# Swaps in a minibinder against a clostridial S18 acetyltransferase

The target, ribosomal protein S18-alanine N-acetyltransferase from Clostridia: MTESDVKRVSELEKICFRTPWSYNSILGELSNSVAFYIVALDGDEICGYAGEWIMFDEAHMTNIGVEPAHRQRGIAREMIIRLMQEALRRGAERMTLEVRENNHTAQRLYASLGFAYAGMRKRYYSDTGENALILWNDCIIETYEKHCGNNRFSFIKEENDNAQD

The starting binder, 76 residues long: DEELFKLAKEIYDSFPEINDALNKKWREAKEKGDEELMESLYRIWYVVMKLRLGFMAYLDTGKFDVDYYSFQAELR

A model of the two together, with the target as the first chain:
């Protein structure tokens, strides 16, 4: 994700979530040394985004959103695998996320990617009063190698602006 | 309050340096096998992360609330 992407990512935030991160908060993630954010492309169009915070040996997934018209095409799966790839590159071994207890579609996707239930935060989502499920994948290298070790991404550019040195 | 907003912005902008220092301490602890310090650092990071979210909410809304922004998925 580059500065030129932030306007569109901010628009997707508003489409996807009731409490979207602001434009300035998303822009600030480009200056956050532990953050890694990606966009998914269909041709030249940004159709999704995802982010993570990589700290110690852990990655904490932040928001992930796919444009409604592009859902159920494997885009979210590709984005999560790409986040695992960068987390592994930075020395992370495990990944965690929080998900709405009633978001069963996301929960099924995460289970298929090796995430398992590890706890709950009561009333975490203030907009609905929903609990958050805390999920962990304790060995992201296994998921990464199983699903996308040598495979090319369909929706994610393989160039990484922060990995080229 | 303009002065408080400016202070909150300064604090918010300091988190990258704090995270870098915590990462360095964690690597040192791991090299020495100091598992107790590593556990403390995981717990410290959780609080630091929540504080950053609280300041982000304050800068955006004028209300400090560590639970205002949450991690969400819309994949359907």
């Amino acid at each position: 994700m580059t500065e030129s992407d932030v306007k569109r990512v901010s628009e997707l935030e508003k489409i996807c979530f009731r409490t979207p991160w602001s434009y300035n908060s998303i822009l600030g993630e480009l200056s956050n040394s532990v953050a890694f954010y990606i966009v998914a492309l269909d041709g030249d169009e940004i159709c999704g985004y995802a982010g993570e915070w990589i700290m110690f040996d852990e990655a904490h997934m932040t928001n992930i959103g796919v444009e409604p018209a592009h859902r159920q095409r494997g885009i979210a799966r590709e984005m999560i695998i790409r986040l695992m790839q960068e987390a592994l590159r930075r020395g992370a071994e495990r990944m965690t996320l929080e998900v709405r207890e009633n978001n069963h579609t996301a929960q099924r996707l995460y289970a298929s990617l090796g995430f398992a239930y590890a706890g709950m935060r009561k009333r975490y989502y203030s907009d609905t009063g929903e609990n958050a499920l805390i999920l962990w994948n304790d060995c992201i290298i296994e998921t990464y190698e199983k699903h996308c070790g040598n495979n090319r991404f369909s929706f994610i550019k393989e160039e990484n602006d922060n990995a080229q040195d | 309050d303009e002065e408080l907003f400016k202070l909150a912005k300064e604090i918010y902008d300091s988190f990258p340096e704090i995270n870098d220092a915590l990462n360095k301490k964690w690597r040192e602890a791991k090299e020495k096998g100091d598992e107790e310090l590593m556990e403390s650092l995981y717990r410290i990071w959780y609080v630091v992360m929540k504080l950053r979210l609280g300041f982000m909410a304050y800068l955006d809304t004028g209300k400090f609330d560590v639970d205002y922004y949450s991690f969400q998925a819309e994949l359907r």

In the starting model, two binder helices lay against the target's Trp53, Met55 and Phe56. The binder's C-terminal loop, or tail, ran past the target's Trp21 and along the strand holding Thr62 to Val66. All structures and binding outcomes here came from computation, and none was measured. Each round was compared with the incumbent, the best design up to that point.

## Round 1: P16N/R76Q

Binder Pro16 only grazed the target's Ser31 and Ser33, while Arg76 touched target Thr105 and hydrogen-bonded through its backbone to target Arg71. The pair was superior by the score and became the incumbent.

Asn16 hydrogen-bonded to both serines, which proline's ring cannot do, and Gln76 rested on Arg71. Either the new bonds or the removal of a positive charge near that arginine may have helped.

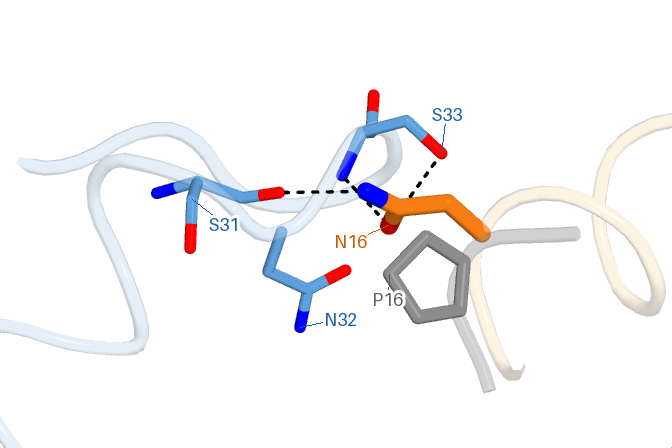
P16N beside target Ser31, Asn32 and Ser33, with the old side chain gray, the new one orange and target residues blue. These views use one predicted model apiece and draw its polar contacts as dashes; only those that persist from model to model count as bonds in the text.

## Round 2: N16Q/Y46L/E74D

Binder Asn16 bonded to the two target serines, Tyr46 lay on target Arg121, and Glu74 paired with the backbone of target Ile64 and Val66 and formed a salt bridge with target Arg71. By the score, this variant was inferior.

Gln16 and Leu46 made little contact, and Asp74 switched to the target's Arg100 and Asn103. The losses may have outweighed the new salt bridge, though no swap could be blamed alone.

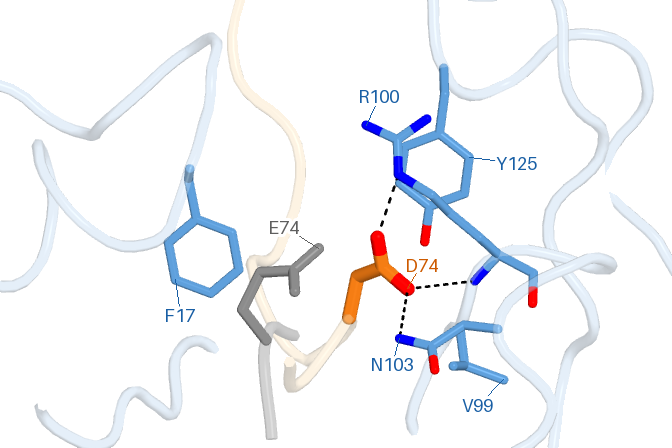
E74D with target Phe17, Arg100, Asn103 and Tyr125, the old binder overlaid on the new pose.

## Round 3: L41K/D60L/L75I

Binder Leu41 packed on target Phe56, Asp60 hydrogen-bonded to target Ser22 and Ser25, and Leu75 sat among target Ile64, Ala76, Ala106 and Leu109. The result was far inferior by the score.

Lys41 scarcely reached Phe56, Leu60 touched Ser22 without bonding, and Ile75 left the hydrophobic pocket. Weakening three separate anchors probably explained the large drop.

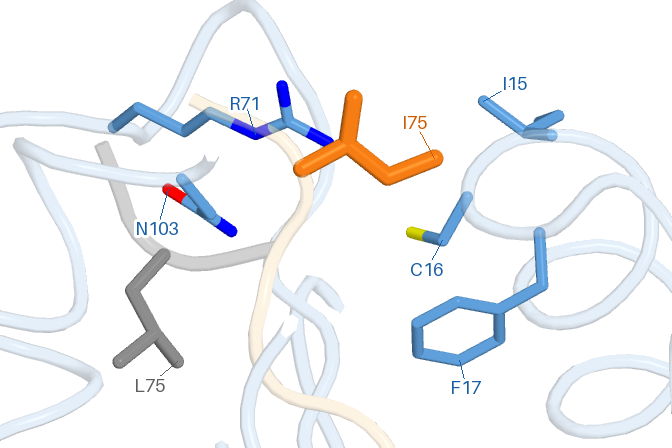
L75I near target Cys16, Phe17, Arg71 and Asn103, the old binder overlaid on the new pose.

## Round 4: L22K/Y69K/Q76V

Binder Leu22 covered target Met55 and Phe56, Tyr69 lay on target Trp21, and Gln76 on target Arg71. The score placed this design far below the incumbent.

Lys22 kept only Met55, Lys69 moved to the target's Tyr124 to Ser126, and Val76 met target Thr105 and Leu109. The lysines were likely poor substitutes against aromatic rings, and binder Asn16 also lost its bonds to target Ser33.

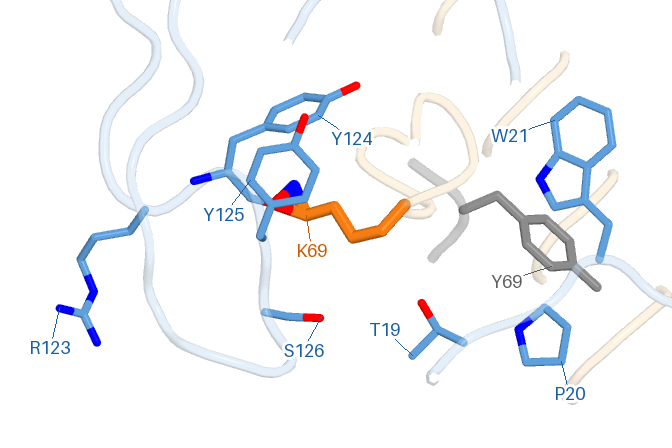
Y69K among target Trp21, Tyr124, Tyr125 and Ser126.

## Round 5: L41W/D60V

These swaps replaced the binder's leucine on target Phe56 and its aspartate bonded to target Ser22 and Ser25. They proved far inferior by the score.

Despite its size, Trp41 hardly touched Phe56, and Val60 could not accept hydrogen bonds from serine hydroxyls. The same two contacts had suffered in round 3, suggesting that at least one mattered.

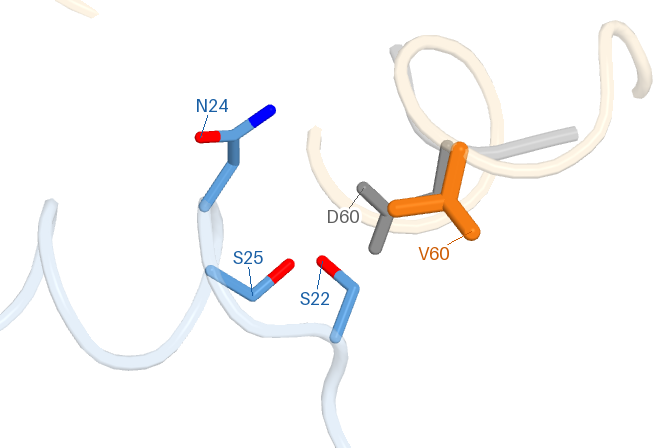
D60V beside target Ser22, Asn24 and Ser25.

## Round 6: Q72N/A73V

Binder Gln72 touched target Phe17 and bonded to target Thr19, Asn63 and Ile64, while Ala73 offered only a backbone bond to target Asn103. Superior by the score, this design took over as incumbent.

Asn72 gained a hydrogen bond to target Glu13 and paired its backbone with both Thr62 and Ile64. Val73 nestled against target Met61 to Ile64 and Leu97. Valine favors an extended backbone and buries more surface than alanine, so the two swaps plausibly seated the tail better along the strand.

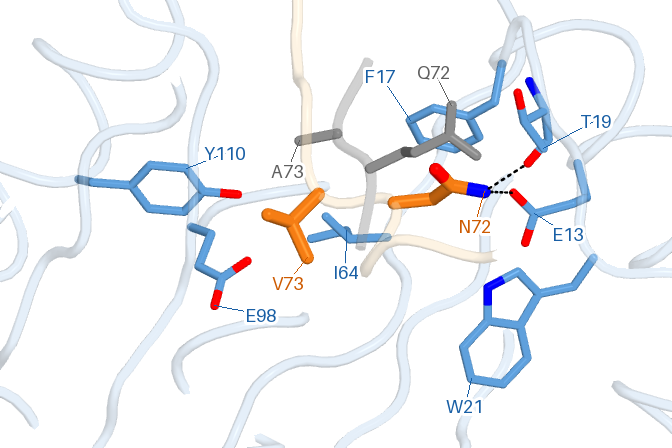
Q72N/A73V with target Glu13, Phe17, Thr19, Ile64 and Tyr110.

## Round 7: Y42W/D67N

Binder Tyr42 packed on target Phe56 and Glu58 and hydrogen-bonded to target Asp57, whereas Asp67 had no lasting partner. The variant was about level by the score, and the incumbent stayed.

Trp42 kept the packing and bonded to Glu58 instead, apparently an even trade. Asn67 likewise found no partner.

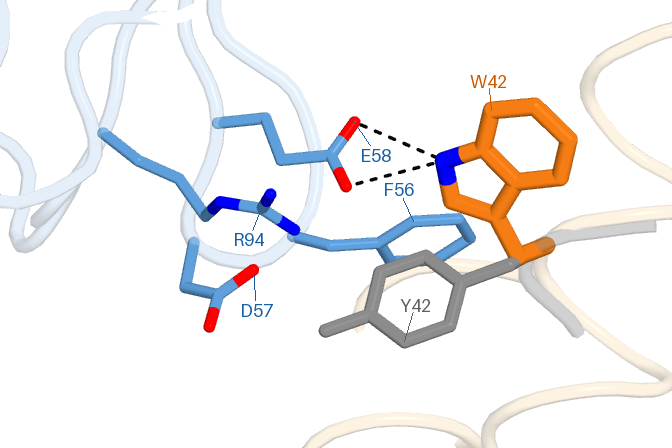
Y42W beside target Phe56, Asp57, Glu58 and Arg94.

## Round 8: V73I/Q76T

Binder Val73 fitted between the target's Met61 to Ile64 and Leu97, and Gln76 hydrogen-bonded to target Arg71. The pair came out inferior by the score.

Ile73 touched target Met61, Ile64 and Tyr110 but lost Thr62, Asn63 and Leu97, and Thr76 lost its bond. Binder residues 72 and 74 also shed contacts, so the larger isoleucine may have displaced the tail.

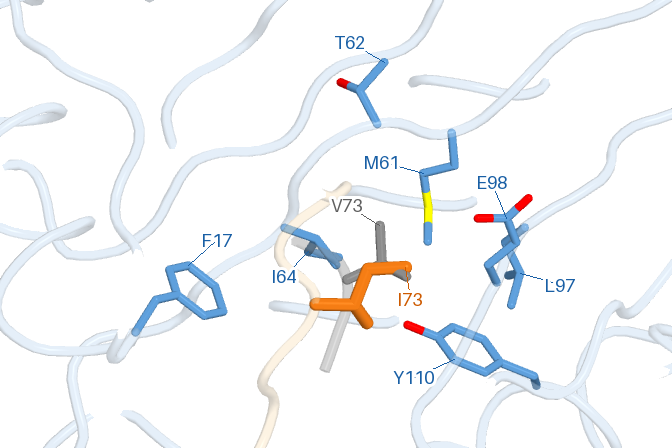
V73I among target Met61, Thr62, Ile64, Leu97 and Tyr110.

## Round 9: N23I/L41A

Binder Asn23 touched target Met55 and hydrogen-bonded to the backbone of target Phe56, on which Leu41 packed. The score rated the variant inferior.

Ile23 packed on both residues but could not make the bond, and Ala41 barely reached Phe56. The added hydrophobic contact seemingly did not repay those losses.

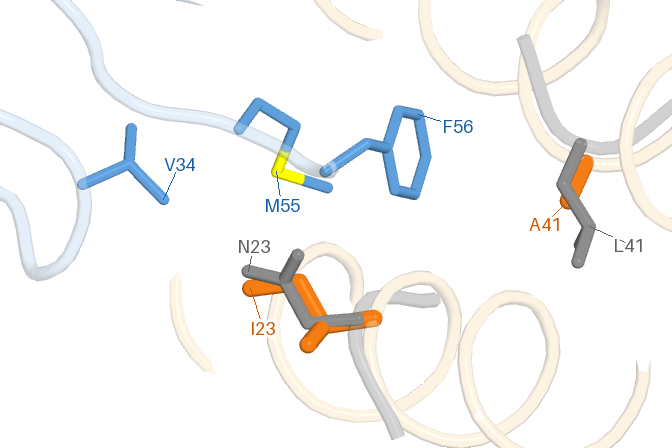
N23I/L41A with target Val34, Met55 and Phe56.

## Round 10: N16R/Y46R

Binder Asn16 bonded to target Ser31 and Ser33, and Tyr46 to target Arg121. By the score, replacing both made little difference, and the incumbent was kept.

Arg16 merely leaned on Ser33, and Arg46 had no stable contact. The contacts did not explain the tie, which cautioned against treating either set of bonds as essential.

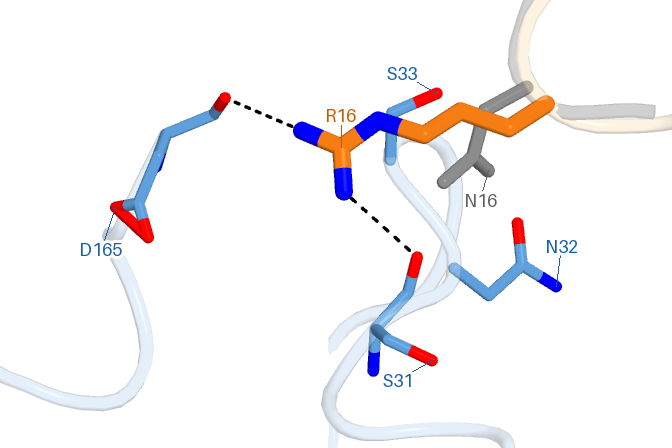
N16R with target Ser31, Asn32, Ser33 and Asp165.

## Round 11: L22V/F71S

Binder Leu22 lay on target Met55 and Phe56, and Phe71 sat among target Trp21, Trp53 and Thr62. This combination was inferior by the score.

Val22 retained both partners, but Ser71 only brushed its surroundings. Vacating the space between two tryptophans was the likelier cost.

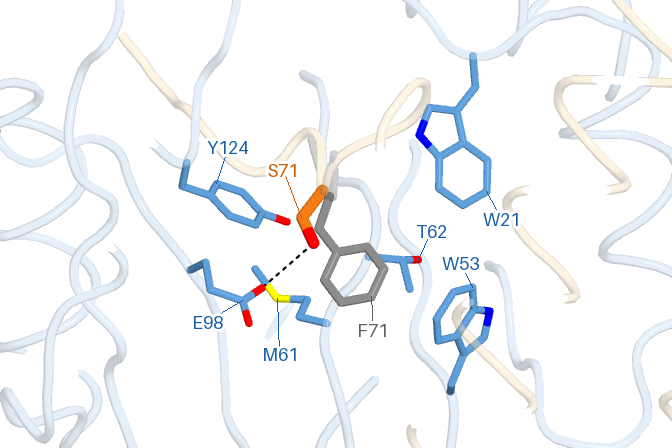
F71S among target Trp21, Trp53, Thr62 and Tyr124.

## Round 12: Y69W/F71M/L75I

Binder Tyr69 and Phe71 both touched target Trp21, with Phe71 also reaching Trp53 and Thr62. Leu75 packed on target Ile64, Ala76 and Tyr110, and its backbone bonded to target Asn103. The three swaps gave a design inferior by the score.

Trp69 kept Trp21, and Ile75 stayed in the pocket this time, though without the backbone bond. Met71 lost both tryptophans, again suggesting that they suited a phenyl ring.

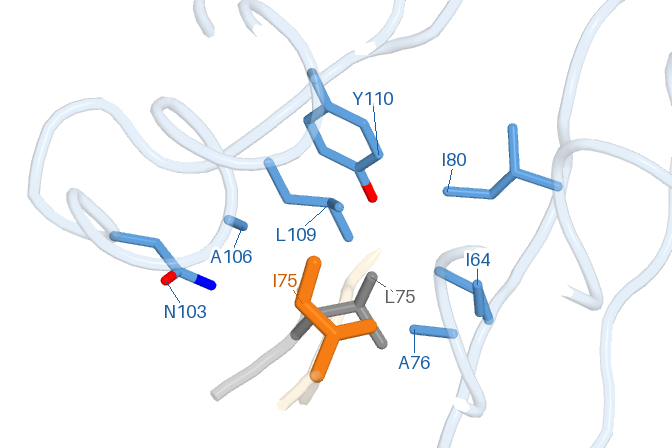
L75I among target Ile64, Ala76, Ala106, Leu109 and Tyr110.

## Round 13: K25M/Y42K/E74D

Binder Lys25 had no steady target contact, and Tyr42 touched target Phe56, Asp57 and Glu58. Glu74 now lay on target Val99 and Arg100, bonding to the Arg100 backbone and to Asn103. This set was superior by the score and was carried forward.

Met25 stayed off the interface. Lys42 kept the packing and formed salt bridges with Asp57 and Glu58, despite the like charge of target Arg94 nearby. Asp74 added a salt bridge to Arg100 and a bond to target Tyr125. Better charge pairing was the likely gain, although E74D had also been part of the inferior round 2 design, with other swaps and a different tail.

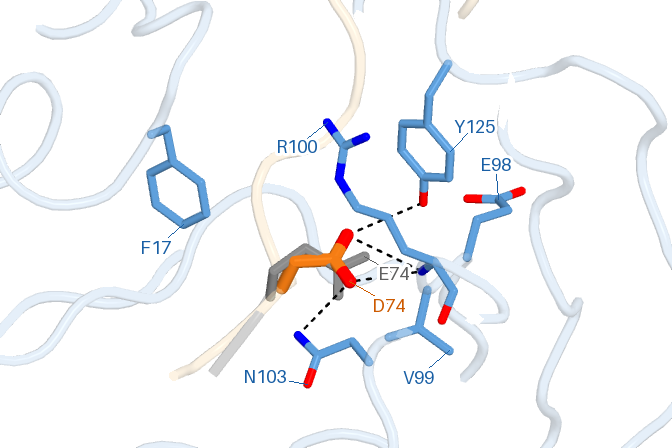
E74D with target Val99, Arg100, Asn103 and Tyr125.

## Round 14: M49I/Y69D/F71Y

Binder Met49 packed on target Trp53 and His60, Tyr69 on target Thr19 and Trp21, and Phe71 on target Trp21, Trp53, His60 and Thr62. By the score, the outcome was far inferior.

Ile49 lost His60, Asp69 shifted to target Tyr125, and Tyr71 traded Trp21 and His60 for target Glu98. Losing both aromatic contacts with Trp21 may have hurt most.

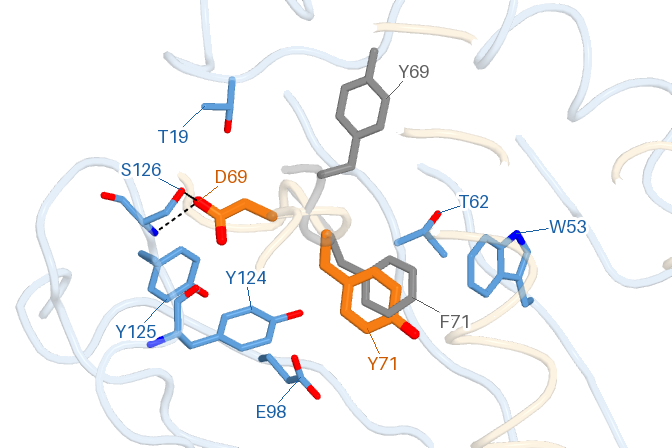
F71Y/Y69D with target Thr19, Trp53, Thr62, Glu98 and Tyr125.

## Round 15: L22V/Q76Y

Binder Leu22 packed on target Met55 and Phe56, while Gln76 only skimmed target Arg71 and Thr105. The variant was inferior to the incumbent by the score.

Val22 kept its partners, Tyr76 lay on target Asn103, and binder Phe71 lost target His60. The contacts gave no clear cause, though valine suits a helix less well than leucine.

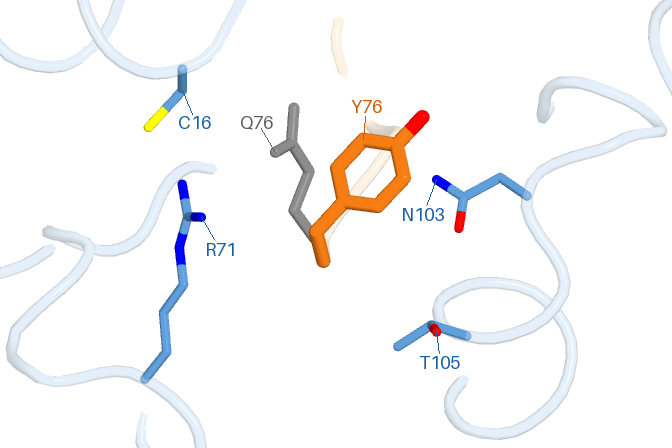
Q76Y near target Cys16, Arg71, Asn103 and Thr105.

## Round 16: L41H/L53V/D74N

Binder Leu41 touched target Phe56, Leu53 touched target Trp21, and Asp74 engaged target Arg100, Asn103 and Tyr125. The score marked this design far inferior.

His41 still met Phe56, but Val53 lost Trp21. Neutral Asn74 moved to target Cys16, Phe17 and Ile64, suggesting that the charge had helped hold the tail against Arg100.

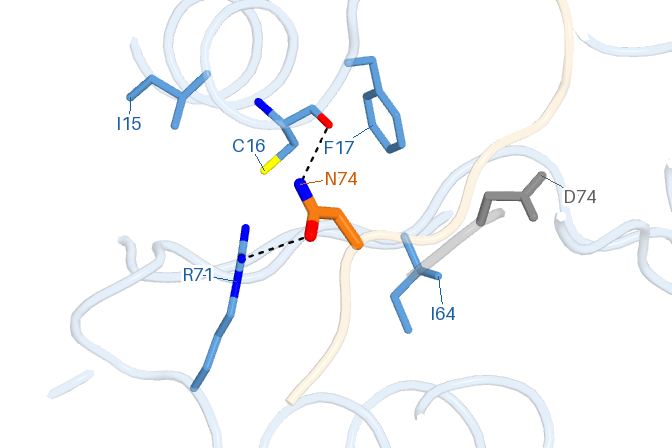
D74N with target Cys16, Phe17, Ile64 and Arg71, the old binder overlaid on the new pose.

## Round 17: N16L/S70Q/L75M

Binder Asn16 bonded to target Ser31 and Ser33, Ser70 touched target Trp21 and Tyr125, and Leu75 packed on target Ile64 and Ala76. These swaps were inferior by the score.

Leu16 touched only target Asn32, whereas Gln70 and Met75 kept their contacts and added target Tyr124 and Tyr110, respectively. Binder Leu41, Tyr46 and Met49 each lost packing, so a shift of their helix may have contributed.

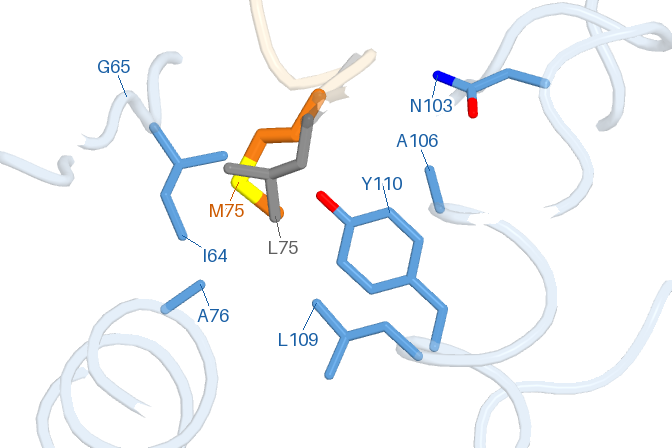
L75M among target Ile64, Ala76, Asn103, Leu109 and Tyr110.

## The resulting design

The best design overall came from round 13: DEELFKLAKEIYDSFNEINDALNKMWREAKEKGDEELMESLKRIWYVVMKLRLGFMAYLDTGKFDVDYYSFNVDLQ

It carried P16N/K25M/Y42K/Q72N/A73V/E74D/R76Q and was far superior to the start by the score, with a confidently predicted interface.

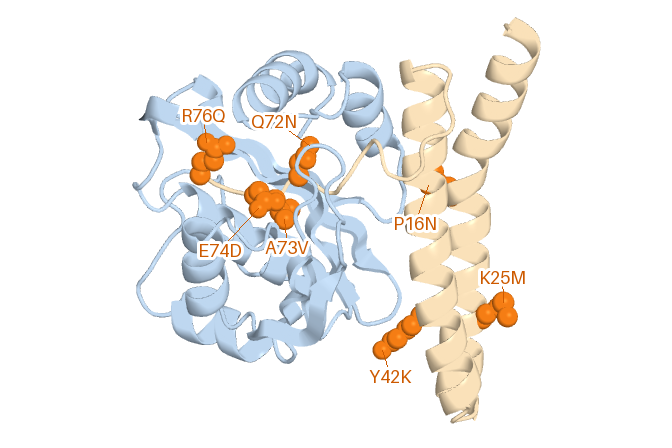
The final complex, with the target pale blue, the binder pale orange and side chains that differ from the start as orange spheres.

## What this target wants

Every round changed several residues, so preferences at single positions remain inferences. In the binder's tail, the predictions favored aromatic Tyr69 and Phe71 on target Trp21, Asn72 and a compact Val73 along the target strand, a negative Asp74 at target Arg100, and Leu75 against target Ile64 and Ala76.

On the binder's helices, they favored Leu22, Trp26, Leu41 and Trp45 around target Met55 and Phe56, with Met49 and Leu53 on the target's tryptophans. Polar partners completed the modelled fit: Asn23 at the target's Phe56 backbone, Lys42 at its Asp57 and Glu58, and Asp60 at its Ser22 and Ser25. Binder positions 16 and 46 tolerated a joint change to arginine.

The predictions went against designs that put charges at binder positions 22 or 69, made 60 hydrophobic, enlarged 73, neutralized 74, or replaced Leu41, Phe71 or Leu75.